# Fitting a minibinder to a 3-keto-disaccharide hydrolase domain

Our target was a 3-keto-disaccharide hydrolase domain-containing protein from Bacteroidota, possibly just one domain of it. The site was mostly loops, with some helix and strand, and it mixed charged, polar and hydrophobic side chains.

Here is the target: MKKIYSTSLLWCALICLVSTVNAQNNTLTAQEKKDGWKLLFDGKTTAGWHNYNKKGIGAGWKVADGALYLDASTKEGRGDIVTDKTYQDYELVLEWKIDSCGNSGLMFNVVEDPASSAPYHSGPEMQILDNDCHPDGKIHKHRTGDLYDLIASSSEPVKHGDWNQFRIVSKNAHMEFYVNGVKVVEFTMHTPEWDQLVAGSKFKAWPVFGKSVKGSIALQDHGNKVWFRNLKIRELK

And here is the 72-residue minibinder we started from: MNYKNMTAKELYKEILKKGKKLEMSEEEREHFEKGVEKALKNKKKLQLAYSVLSKPPMTEEEKKVFLEFLNE

Structure prediction before any mutation:
Amino acid sequence: MKKIYSTSLLWCALICLVSTVNAQNNTLTAQEKKDGWKLLFDGKTTAGWHNYNKKGIGAGWKVADGALYLDASTKEGRGDIVTDKTYQDYELVLEWKIDSCGNSGLMFNVVEDPASSAPYHSGPEMQILDNDCHPDGKIHKHRTGDLYDLIASSSEPVKHGDWNQFRIVSKNAHMEFYVNGVKVVEFTMHTPEWDQLVAGSKFKAWPVFGKSVKGSIALQDHGNKVWFRNLKIRELK
Amino acid sequence: MNYKNMTAKELYKEILKKGKKLEMSEEEREHFEKGVEKALKNKKKLQLAYSVLSKPPMTEEEKKVFLEFLNE
């Protein structure tokens, strides 16, 4: 007695045949280009970046192995760097790695004012830190992924000693921070609640802090070797 | 200047200079100075202390954590 030969035994698991494409670092897929993504780092040059309140970029910011990195051992050519362009509503993605016990940061809505010596006077920071080694790792609002000195991350999905991904979504002053795909901070700027956060922080000393609806993206030189790659941004409508 | 290129003695001097700007009680000042002296034997610790002191003004929680770190 022959059972009906099910053509279901010939069903190809189409899911099993989906090839994963390993994207080359510092490139955009065709879909990402269509969705409006732009590279902030071409993988080869420092084009599109300059030192805060300077016309050029310092020699301490270097490119090697597909990464933009701060050579913190140099005496000269140091300082925070900012994008040449400014952004208001956007989605920003980047990857970073930091040296042992290191400190850095991703600042946004940074305003270049000749009277200001640093991006943090105006621009809030998504913290980059070796949480385990750096003394600031003992302070909730000062760890990786935190809105520095304002809001602690709800979890710590950071991969110690490895590449980590940050994503920031900014829309109508509503901000979301993601670490390795996990949302860790959410807030809305330019509200009474925002004003109370700032007033309770060290940034109350800087009247222009968090006041701008737009600005540049900054990468912090805090004196530690830090690497960045796969930096991309898309403006939201 | 990049603190990674500074000697332990240079770091010590700069840390004490930056520390003069901190609001500290007499007891906290003593702990600070004792901790920096103890850290002279550990250039990495002096580098971290310099890094912490190069940030915006410290909160009371930051100061407490920093003083404990120096004296570890």

Every structure and binding effect here came from computation, not experiment. A script chose the mutations, and each candidate was built on and compared with the best so far, the working design. Mutations always refer to the binder.

## 1. E61R

Let's begin in the binder's fourth helix, where E61 only grazed the target's I139. Arginine there was predicted to diminish binding, and the complex could not be placed reliably. Losing a negative charge near the target's K138 may have mattered, though so faint a contact explained little. We kept the starting design.

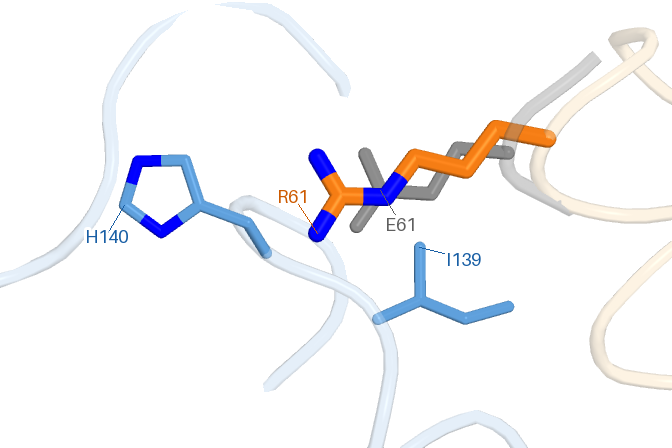
E61R beside target I139 and H140, with the old side chain gray, the new one orange and target residues blue, as in all the close-ups. These views use one predicted model apiece and draw its polar contacts as dashes; the description keeps to bonds found in a majority of the models.

## 2. K55R and F69L

The binder's loop residue K55 formed a salt bridge with target D136, hydrogen-bonded to Y148 and lay against Y148 and H222. F69, in helix 4, rested on target P135.

This pair was predicted to boost binding, and it became the working design. R55 now paired with target E125 and hydrogen-bonded to N103, Q127 and Q220, while L69 still met P135. Arginine's broad, hydrogen-donating tip plausibly suited that polar pocket, but the two mutations shared the credit.

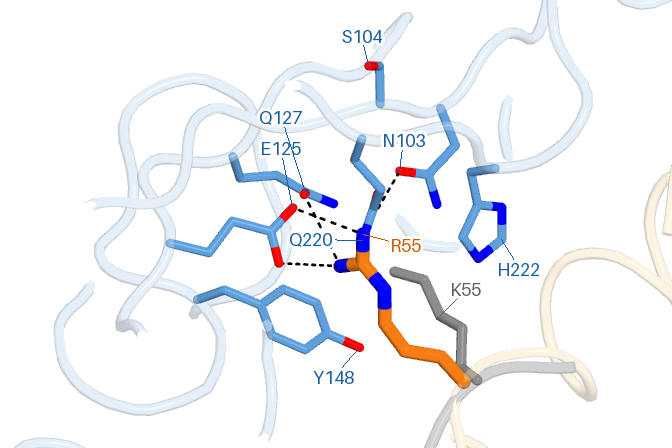
K55R among target N103, E125, Q127, Y148 and Q220.

## 3. N2L and E62S

Near the binder's N-terminus, N2 hydrogen-bonded to the backbone of target A72 and touched S73 and R78. E62, in helix 4, lay against target I139 and H142, hydrogen-bonded to H142 and Y148, and bridged to K202, though it also sat near the like-charged D136.

Predicted binding stayed about level, so we carried neither forward. L2 settled against target S73, T74 and K75, while S62 hardly reached the surface. Perhaps new packing and relief from repulsion offset the lost bonds.

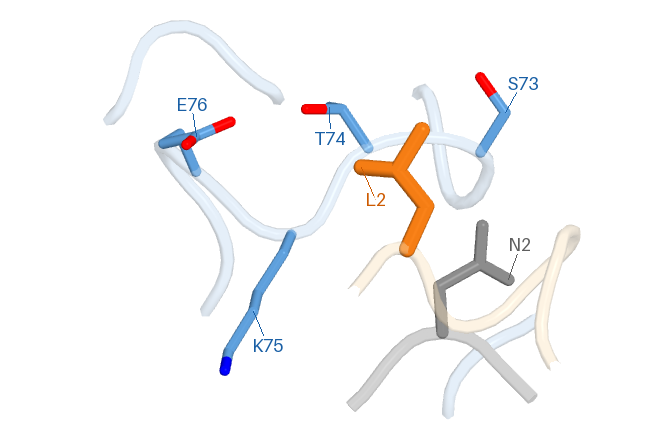
N2L by target S73, T74 and K75, with the old binder laid onto the new pose.

## 4. P57I and E61S

The binder's P57, in the loop before helix 4, leaned on target K202 and bonded to it through the backbone. E61 now rested on target I139.

Together, the mutations were predicted to diminish binding sharply, and were dropped. No dependable pose emerged. Proline's ring may have been holding this loop in shape, although E61S could also have contributed.

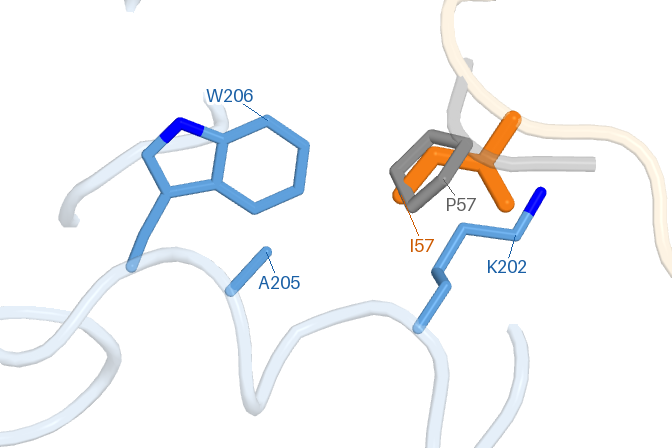
P57I near target K202, A205 and W206.

## 5. E61S and L69F

Next came serine again in place of E61, the neighbor of target I139, with phenylalanine restored where L69 met target P135.

The prediction was for diminished binding, so the working design stood. S61 lost steady contact, probably being too short, while F69 still touched P135. Notice that a pose survived here, hinting that P57I had contributed to the previous collapse.

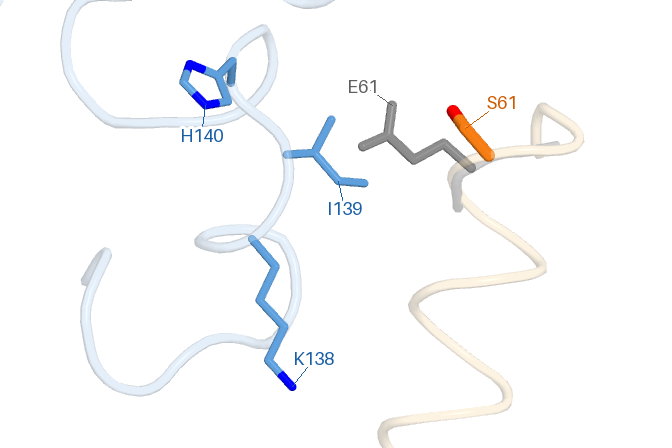
E61S near target K138, I139 and H140.

## 6. N2E and E62F

We returned to binder N2, on the target's A72 loop, and E62, the partner of target H142, Y148 and K202.

These mutations were predicted to diminish binding greatly, and we kept neither. There was no trustworthy pose to inspect. Since serine had been tolerated at 62, lost bonds alone seemed insufficient; a bulky ring in a polar spot, or the new charge at position 2, might have been responsible.

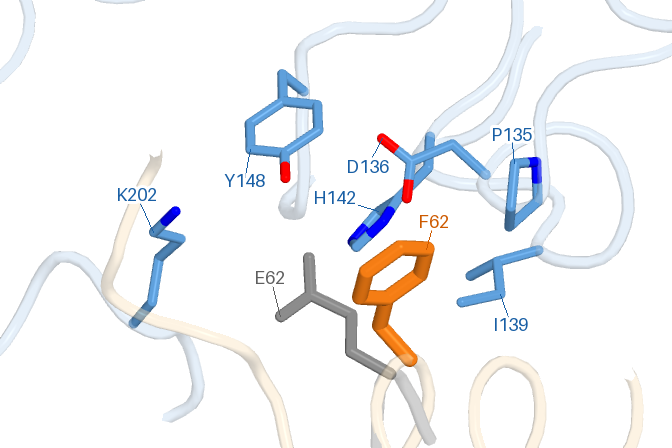
E62F among target D136, I139, H142, Y148 and K202.

## 7. L48M and E72I

L48, in the binder's third helix, sat on target P135, and the C-terminal E72 made a salt bridge with target K138.

Binding was predicted to diminish, and the candidate was set aside. M48 reached target C101 as well as P135, while I72 had no lasting partner. The cost could have come from methionine's flexibility or from an exposed hydrophobic end.

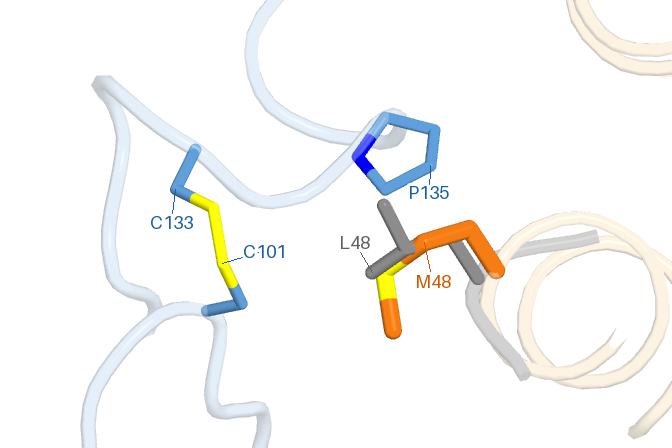
L48M beside target C101, C133 and P135.

## 8. F66L

F66, in the binder's fourth helix, had no steady contact with the target. Leucine in its place was predicted to boost binding, and joined the working design.

L66 made no steady contact either, but binder S51 gained a backbone hydrogen bond to target H222. The effect was presumably indirect, perhaps through the way the binder's helices fitted together.

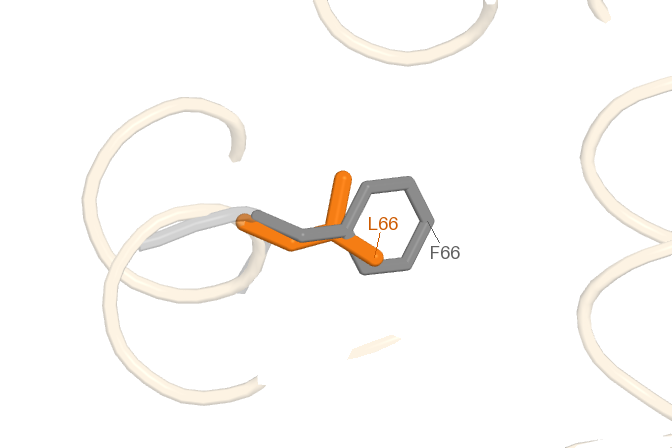
F66L, with no target residue close enough to draw.

## 9. Y3F and M58I

The binder's Y3 lay against target G223 and N224, hydrogen-bonding to the latter. M58, in the loop before helix 4, had no regular target partner.

A boost in binding was predicted, and both mutations were carried forward. F3 kept G223 but gave up the hydrogen bond, and I58 stayed off the target. Meanwhile, binder N2 gained bonds to target R78 and the K75 backbone, and binder K4 met target A72. The N-terminus may have seated better, or branched isoleucine may have steadied its loop.

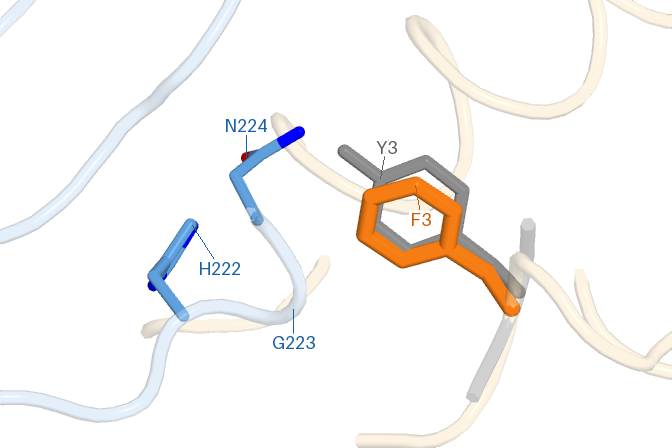
Y3F against target H222, G223 and N224.

## 10. M1Q and E61Y

The binder's M1 covered target H222 and G223, with a backbone hydrogen bond to R78. E61 still leaned on target I139.

This combination was predicted to diminish binding and went no further. Q1 only brushed R78, and Y61 only brushed I139. Polar glutamine probably replaced methionine's packing poorly, and position 61 had again lost its charge.

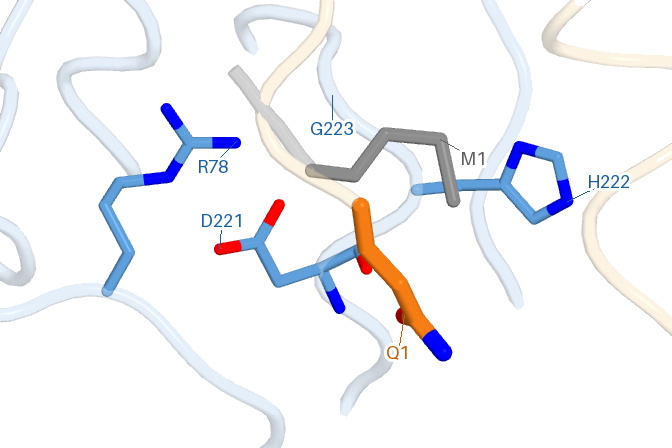
M1Q near target R78, H222 and G223.

## 11. F3Y and E62D

Here tyrosine returned in place of binder F3, on target G223. Aspartate replaced E62, which reached target I139, H142, Y148 and K202.

The changes were predicted to diminish binding, leaving the working design as it was. Y3 regained its bond to target N224, but binder M1 lost its contacts. D62 kept the K202 bridge and the unfavorable closeness to D136, yet lost the packing and the Y148 bond. It may have retained glutamate's drawback with too few of its benefits.

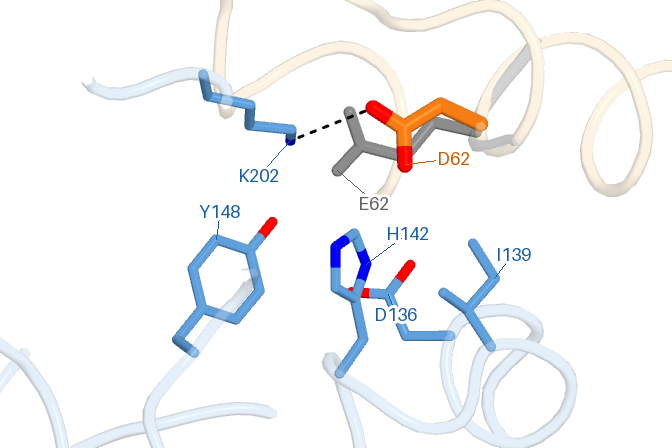
E62D among target D136, I139, H142, Y148 and K202.

## 12. E72K

What about reversing the charge of binder E72, the salt-bridge partner of target K138? Predicted binding was essentially unchanged, and we stayed with glutamate.

K72 now sat near a like charge, apparently at little cost. A mobile, solvent-exposed chain end probably gained little from that bridge, which also made its loss an unlikely explanation for candidate 7.

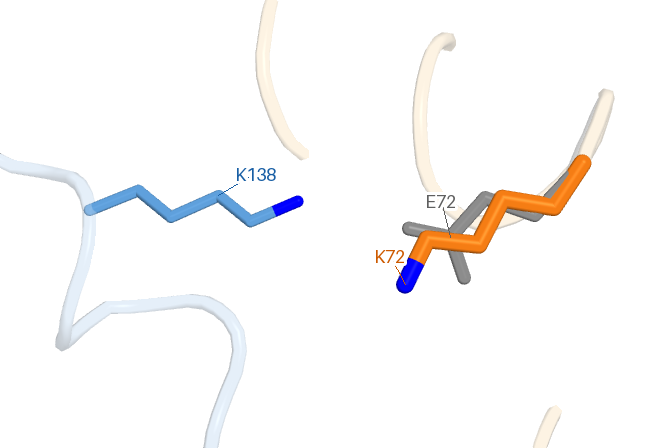
E72K beside target K138.

## 13. S51D and E68K

S51, in the binder's third helix, hydrogen-bonded to target H134 and H222. E68, in helix 4, just skimmed target K138.

The pair was predicted to diminish binding and was discarded. D51 bonded to both histidines and added target N103, but lost the backbone bond to H222; K68 had no steady contact. Burying a carboxylate may have cost more than the extra bond repaid, or lysine may have been unwelcome near K138.

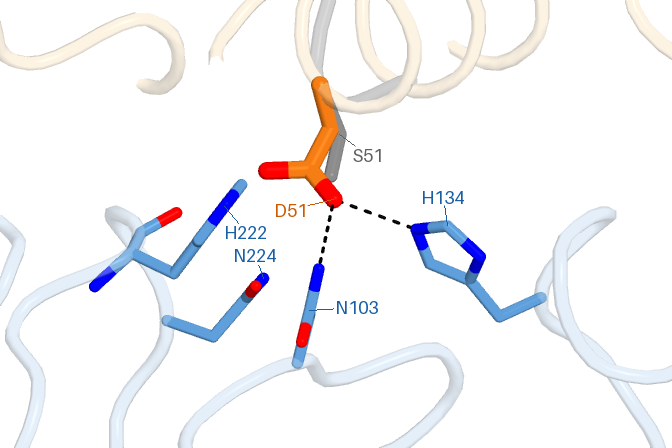
S51D among target N103, H134, H222 and N224.

## 14. F3I and E62A

Binder F3 lay on target G223, while E62 spanned target I139, H142, Y148 and K202.

With both replaced, binding was predicted to diminish, so neither mutation was kept. I3 and A62 scarcely met the target, and binder M1 lost its contacts again. Given the earlier tolerance of serine at 62, I would suspect the loss of a flat ring over glycine, though this pair could not settle it.

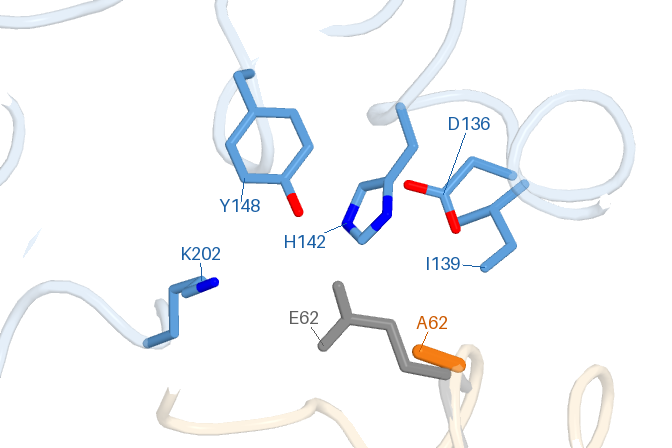
E62A near target D136, I139, H142, Y148 and K202.

## 15. P57V and E61R

By now binder P57 nestled against target K202, A205 and W206, and E61 remained on target I139.

These mutations were predicted to diminish binding severely and were not adopted. No reliable pose remained. Arginine at 61 had been harmful alone, and losing proline's rigidity may have compounded the damage.

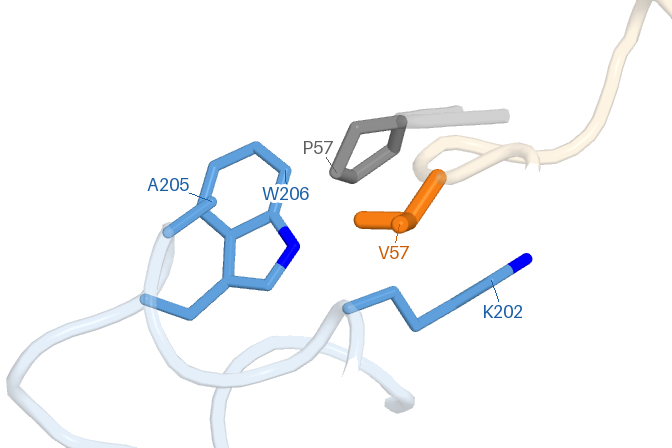
P57V near target K202, A205 and W206, with the variant laid onto the earlier design's pose.

## What the predictions favored

The best design overall was candidate 9, carrying Y3F, K55R, M58I, F66L and F69L. It was predicted to bind far better than the start, with a confidently modelled interface.

Its sequence was: MNFKNMTAKELYKEILKKGKKLEMSEEEREHFEKGVEKALKNKKKLQLAYSVLSRPPITEEEKKVLLELLNE

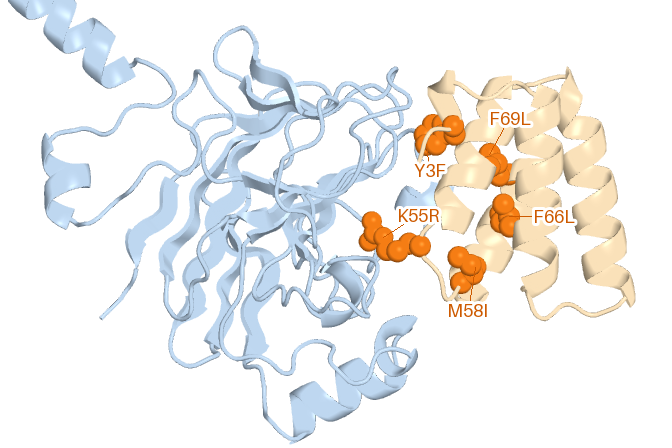
The final complex, with the target pale blue, the binder pale orange and side chains that differ from the start as orange spheres.

So what did this target want? At the center, the predictions favored binder R55 reaching target E125 and Q220, and a small, neutral S51 bonding to target H134 and H222. Hydrophobic binder residues L48, V52 and L69 covered target P135, and V65 lay on target K138 and I139. At one edge, the binder's M1 and F3 packed over target G223; at another, its P57 met target K202, A205 and W206. Several of these preferences rested on paired mutations, and V52 and V65 were never varied.

In helix 4, the predictions favored glutamate at 61, glutamate or possibly serine at 62, and leucine at 66, even without direct contact. Either charge was tolerated at 72. They argued against arginine at 61 and, less certainly, against replacing P57, putting a bulky ring at 62 or adding an acid at 51.